Mutations in a minibinder against the sigma factor FecI

Target, RNA polymerase sigma factor FecI from Sphingobium: MPAATIEALYRHESRRLLRFFSRRTRHEAEAQDLMHDAFLRLSRASIEGDPLPYLFRIARNLLLSSMRRDARWRRLVSDVPVDEGSLFASPAEQSLNLEAEDVKRQYQRVIDQLPEKTRRIYLMHRLGGRTYIEIAQEMDLSVKAIEYHISAALKALVRGVDQA

Starting minibinder, 90 residues: DDDDDDDDDEDKKDILRKLNIFFEAMKKFQEKNGDDSGIDPDKMKQKVKDELFDINGDPDKLQFLLYRLMLFARRYSKKMGKIFLLIFAF

A model of the two together, with the target as the first chain:
Amino acid sequence: MPAATIEALYRHESRRLLRFFSRRTRHEAEAQDLMHDAFLRLSRASIEGDPLPYLFRIARNLLLSSMRRDARWRRLVSDVPVDEGSLFASPAEQSLNLEAEDVKRQYQRVIDQLPEKTRRIYLMHRLGGRTYIEIAQEMDLSVKAIEYHISAALKALVRGVDQA
Amino acid sequence: DDDDDDDDDEDKKDILRKLNIFFEAMKKFQEKNGDDSGIDPDKMKQKVKDELFDINGDPDKLQFLLYRLMLFARRYSKKMGKIFLLIFAF
């Protein structure tokens, strides 16, 4: 990918990406590291079309990997009280990584097959960090229409599980 | 400040939308498979919503709640585990 294109994306999107990670990580330094790693991976990718959805796809994958490596999640789970046991039964299997890879492939298929408008709105919100109001203004739609498109994308993801 | 408050409201609304879709999928799973687990999706959803509001935007507690819900979904069924990852992880 051209260096000038990456630099322009960094200038315009780095604050939104940092906000995405900061809300979902414990430490600001970790959020900055994930943000820079996302741009580094984007710079190495061969991309046809708009790189923005791909950037935030990388970002979510990095966050998921970070969560799997984060020992605090494992410690917090082990300290959960058992009186709500139906909610927090311990996992018996070590297949989380394999299941996540299968789900990631399924996710990518469903997202790629969404109607273009729905896909764009979903990725602007989930990966682009834009609020419903920002997307509504940018696309000249009501906030309610944005909510409809987000719900439609999520429902398509759920339906995709039945068809795999 | 107002921007930060707006962002927190959007995150809460986003999670609530995902919870509604997740537990609706669970209800449909129960209807199709005749599950006798004794779990009431509506009651479970309300328990998760109550905890979400008690968290009050703490990102560590939110990540912990979502991880606990993931473990629940996986124990409940392979399908619900996949649905959780699609809705909440991606």

The site combined charged and nonpolar surfaces. Binder helix 1 lay against target R23, H125, Y132, E147 and L154, helix 3 against target W73, V77 and L96, and helix 4 against a hydrophobic patch of target V103, Y107, L157, V158 and V161. All structures and binding outcomes here were computed, and none was measured. Each round mutated the baseline, the best binder so far, and mutations were carried forward only where stated.

Round 1. K18A + Y67F ranked lower than the starting design. Binder K18 had sat against the like-charged target R126, and binder Y67 against target W73 and V77. The mutant could not be placed reliably, leaving the decline unexplained.

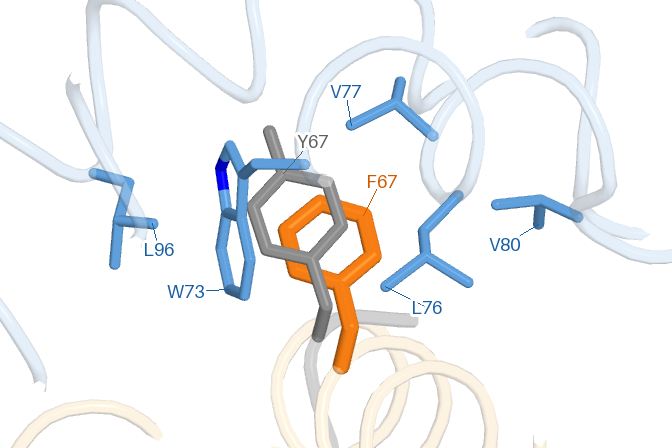
Y67F (old side chain gray, new orange) with target W73, L76 and V77 (blue). The close-ups each come from a single predicted structure, whose polar contacts are dashed; the text follows the consensus of the predictions, so the two can differ.

Round 2. With E10D + L86N, predicted affinity fell. Binder E10 had touched target T131 and Y132, while binder L86 had rested on target V103, Y107 and L157. No dependable pose emerged, but a polar amide in that hydrophobic patch was a plausible cause.

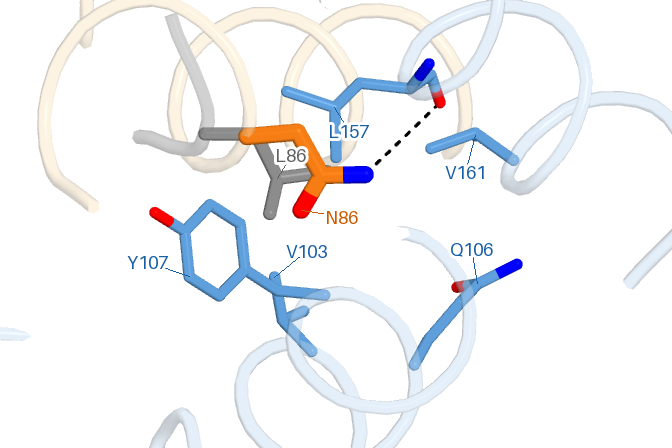
L86N with target V103, Y107 and L157.

Round 3. D7E left predicted affinity essentially unchanged. In helix 1, D7 had formed salt bridges with target R19 and R23. Glutamate preserved the charge, although the model was too uncertain to show whether the bridges survived.

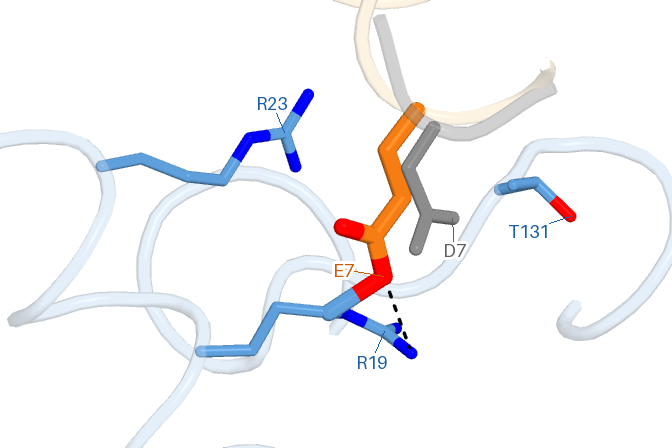
D7E with target R19 and R23.

Round 4. M70Q was predicted to boost binding greatly and became the baseline. In helix 3, M70 had leaned on target L96, whereas Q70 held no consistent contact. The binder shifted, losing salt bridges from its D7 and D60 to target R23 and R26, respectively. These contacts did not explain the gain.

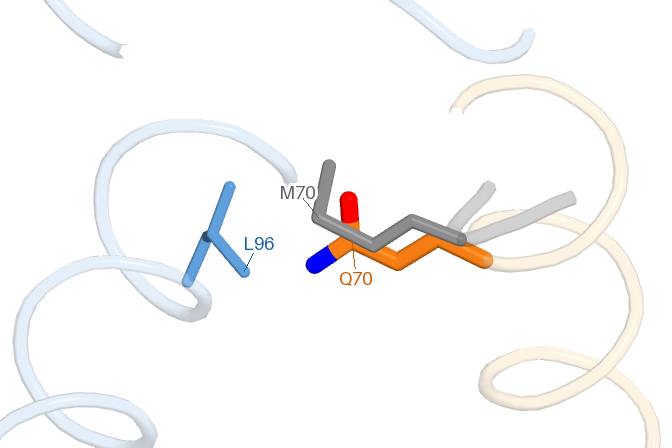
M70Q with target L96.

Round 5. R17I + G81Y was computed to be favorable, and both were kept. Binder R17 had hydrogen-bonded to target Y132 and S151 and paired with target E147; I17 met all three through packing alone. In the shifted pose, binder K13 took over the salt bridge, perhaps making the arginine dispensable. Binder G81 had grazed target E99, and Y81 found no stable partner. Neither mutation could be credited separately.

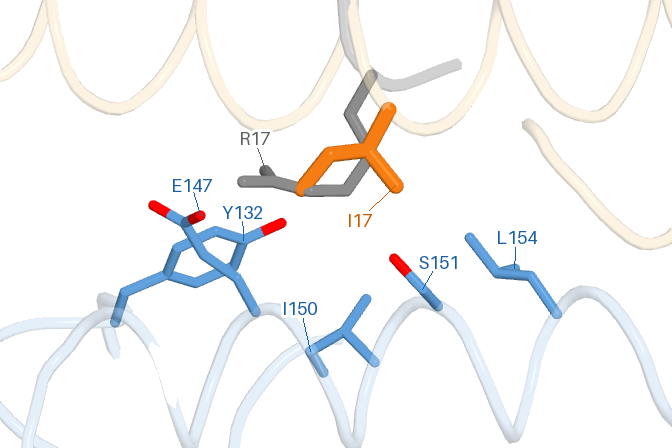
R17I with target Y132, E147 and S151.

Round 6. P59R + Y67R + K79N ranked level with the baseline. As the pose moved, binder R59 gained a salt bridge to target E28, and binder R67 exchanged packing against target V77 and V80 for a bridge to target D70. Binder N79 lost the lysine's bridge to target D162, so gains and losses may have cancelled.

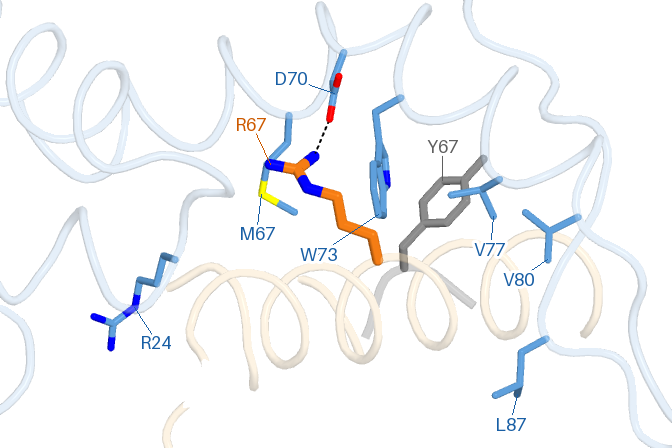
Y67R with target D70, V77 and V80.

Round 7. P59W + F64Y made little difference to predicted binding. Binder P59 had only brushed target R23 and R24, while W59 lay against target R24, L63 and M67. Binder Y64 retained target L76 and V77 and added V80. Extra aromatic contact from helix 3 apparently offered little.

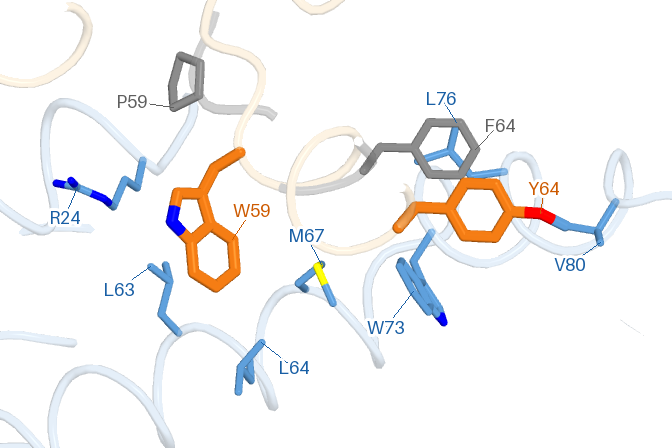
P59W + F64Y with target R24, L63, M67, L76 and V80.

Round 8. E10D + K18Q + Y67S ranked higher, and all three entered the baseline. Binder D10 kept the hydrogen bond to the backbone of target Y132 and also reached target H125. Neutral Q18 removed a binder charge beside target R126, plausibly easing repulsion. Binder S67 gave up contact with target V77 and V80, and binder I17 left target Y132. The individual contributions were not resolved.

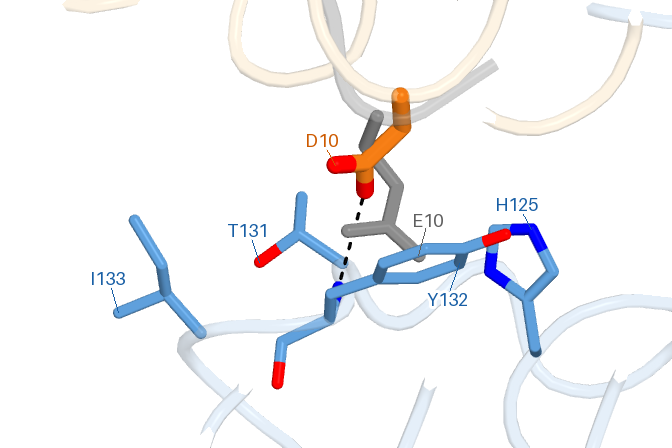
E10D with target H125, T131 and Y132.

Round 9. D7Y + Y81N was computed to be neutral. Binder Y7 forfeited the aspartate's salt bridge to target R23, present again in this baseline. Binder Y81 had by now settled on target L96, whereas N81 only skimmed target E99. The pose shifted and binder K82 met target Q106, possibly compensating.

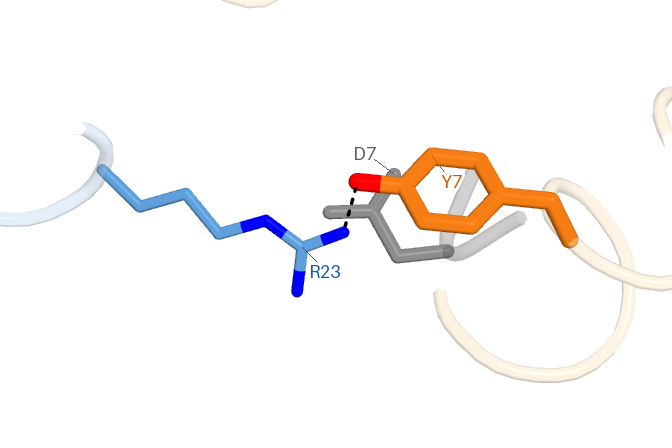
D7Y with target R23.

Round 10. After F90Y, predicted affinity held steady. The binder's terminal F90 had contacted target W73, V103, K104 and Y107, with a backbone hydrogen bond to target R126. In an altered pose, the more polar Y90 lay against target R57, L98 and Y107, apparently an even trade.

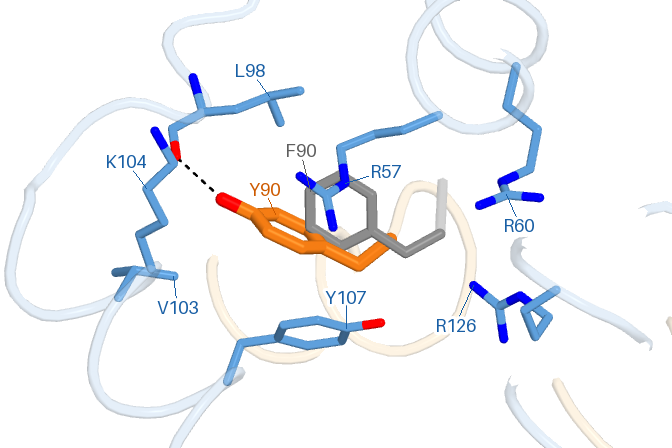
F90Y, with the old binder superposed on the new pose, beside target R57, L98, V103 and Y107.

Round 11. With K13R + L86M, predicted affinity rose, and both were retained. Binder R13 kept the salt bridge to target E147 and added packing against it. Binder M86 preserved the leucine's contacts and extended to target Q106 and V161, suggesting that a longer, flexible nonpolar chain suited the patch. Elsewhere, binder R74 gained a hydrogen bond to the backbone of target V77, and binder K79 left target V161. Either mutation could have driven the gain.

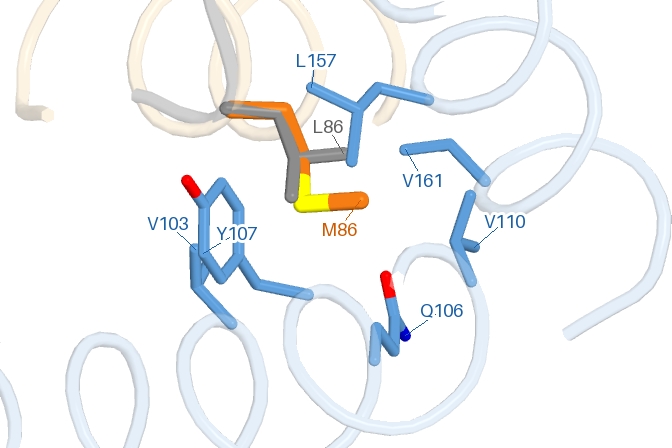
L86M with target V103, Q106, Y107, L157 and V161.

Round 12. D6I + Y81A did not appreciably move the ranking. Binder D6 had been marginally in contact with target I133, and I6 rested on target T131. Binder A81 lost the tyrosine's contact, now with target E99, again suggesting that this ring mattered little.

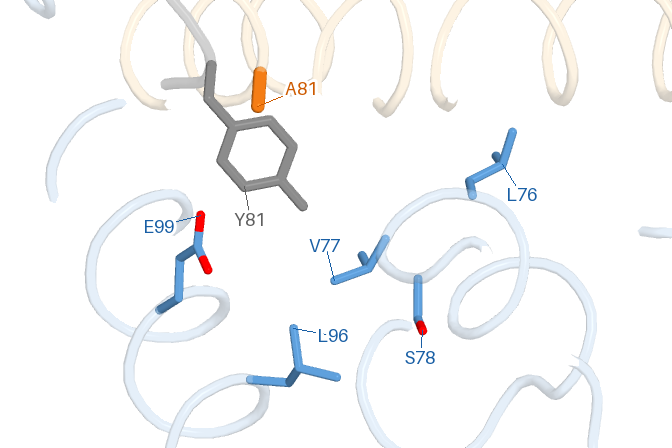
Y81A with target L96 and E99.

Round 13. R13L + A25L was predicted to diminish binding sharply. Binder L13 still touched target Y132 but could not pair with target E147, while binder L25 firmed up a marginal contact with target V158. The pose shifted, and binder R74 lost its hydrogen bond to target V77. The missing salt bridge was a likely cause, though added bulk at position 25 could not be excluded.

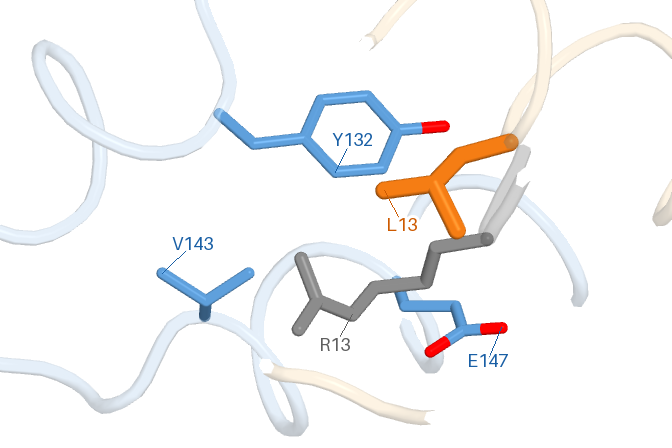
R13L with target Y132, V143 and E147.

Round 14. I55N + R75K ranked alongside the baseline. Binder position 55, in helix 2, had no lasting target contact before or after, and binder K75 came just within reach of target V80. The hydrogen bond from binder R74 to target V77 disappeared here too, without evident cost.

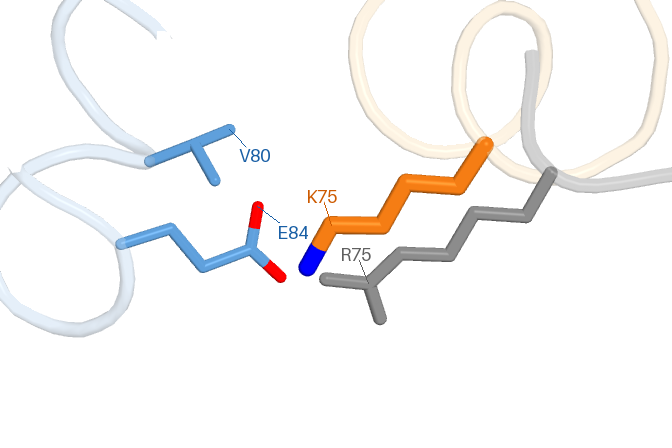
R75K with target V80 and E84.

Round 15. For D6E + F64E, predicted binding stayed much the same. Binder E6 approached the like-charged target E134 with no apparent penalty. Binder F64 no longer engaged the target in this baseline, nor did E64, which probably explained the tolerance of so large a chemical change.

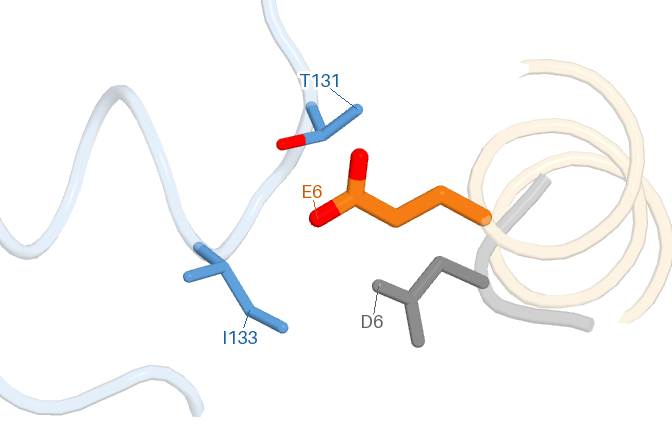
D6E with target T131 and I133.

Round 16. R13Y + S67A + F88L was computed to be strongly unfavorable. Binder Y13 lost the arginine's hold on target Y132 and E147, while binder A67 and L88 made only glancing contacts. As the pose shifted, binder D10 lost its packing against target H125 and Y132, and binder D14 its hydrogen bond to target Y132. As in round 13, loss of the positive charge was implicated but not isolated.

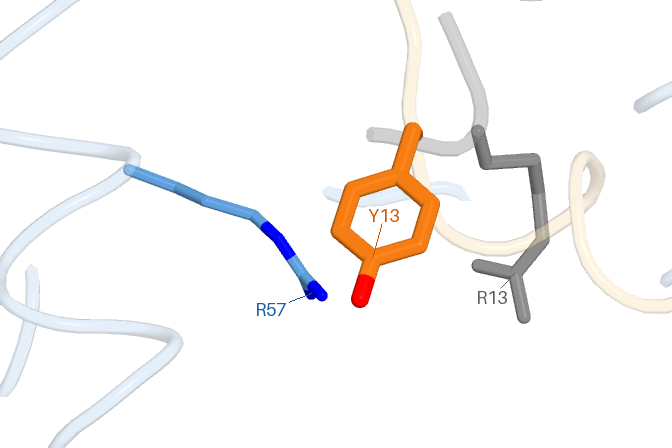
R13Y, with the old binder superposed on the new pose, and target R57.

The best design was that of round 11, carrying E10D + K13R + R17I + K18Q + Y67S + M70Q + G81Y + L86M. It ranked far higher than the start, and its interface was predicted with confidence.

Final sequence: DDDDDDDDDDDKRDILIQLNIFFEAMKKFQEKNGDDSGIDPDKMKQKVKDELFDINGDPDKLQFLLSRLQLFARRYSKKMYKIFLMIFAF

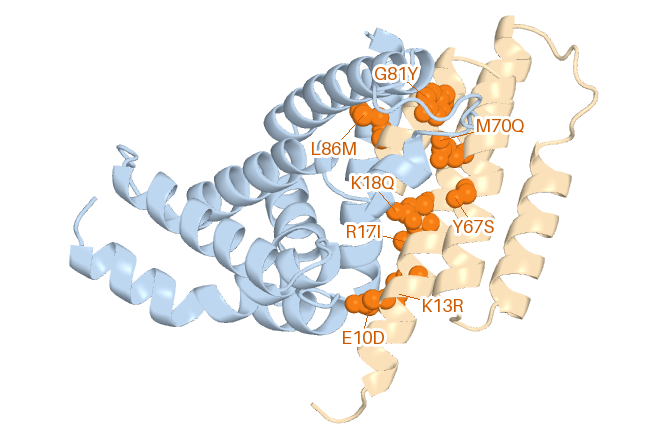
The final complex, with the target pale blue, the binder pale orange and the mutated side chains as orange spheres.

Overall, the predictions favored a binder with two main anchors. Helix 1 supplied the polar one, with D10 and D14 engaging target H125 and Y132, and a positive side chain at position 13 pairing with target E147. Beside these, nonpolar I17 and I21 covered target S151 and L154, and binder position 18 was neutral near target R126. Helix 4 and the terminus supplied the hydrophobic anchor: I83, L85, M86, I87 and F90 covered the patch around target V103, Y107, V158 and V161, flanked by salt bridges from binder K79 and K82 to target D162 and D102, respectively.

In helix 3, the predictions strongly favored glutamine over methionine at position 70, which finally lay against target L76 and V77, but showed no benefit from larger aromatics at positions 59 and 64. They disfavored designs that replaced binder R13 with an uncharged residue or put a small polar side chain at position 86, although those mutations were only tested alongside others.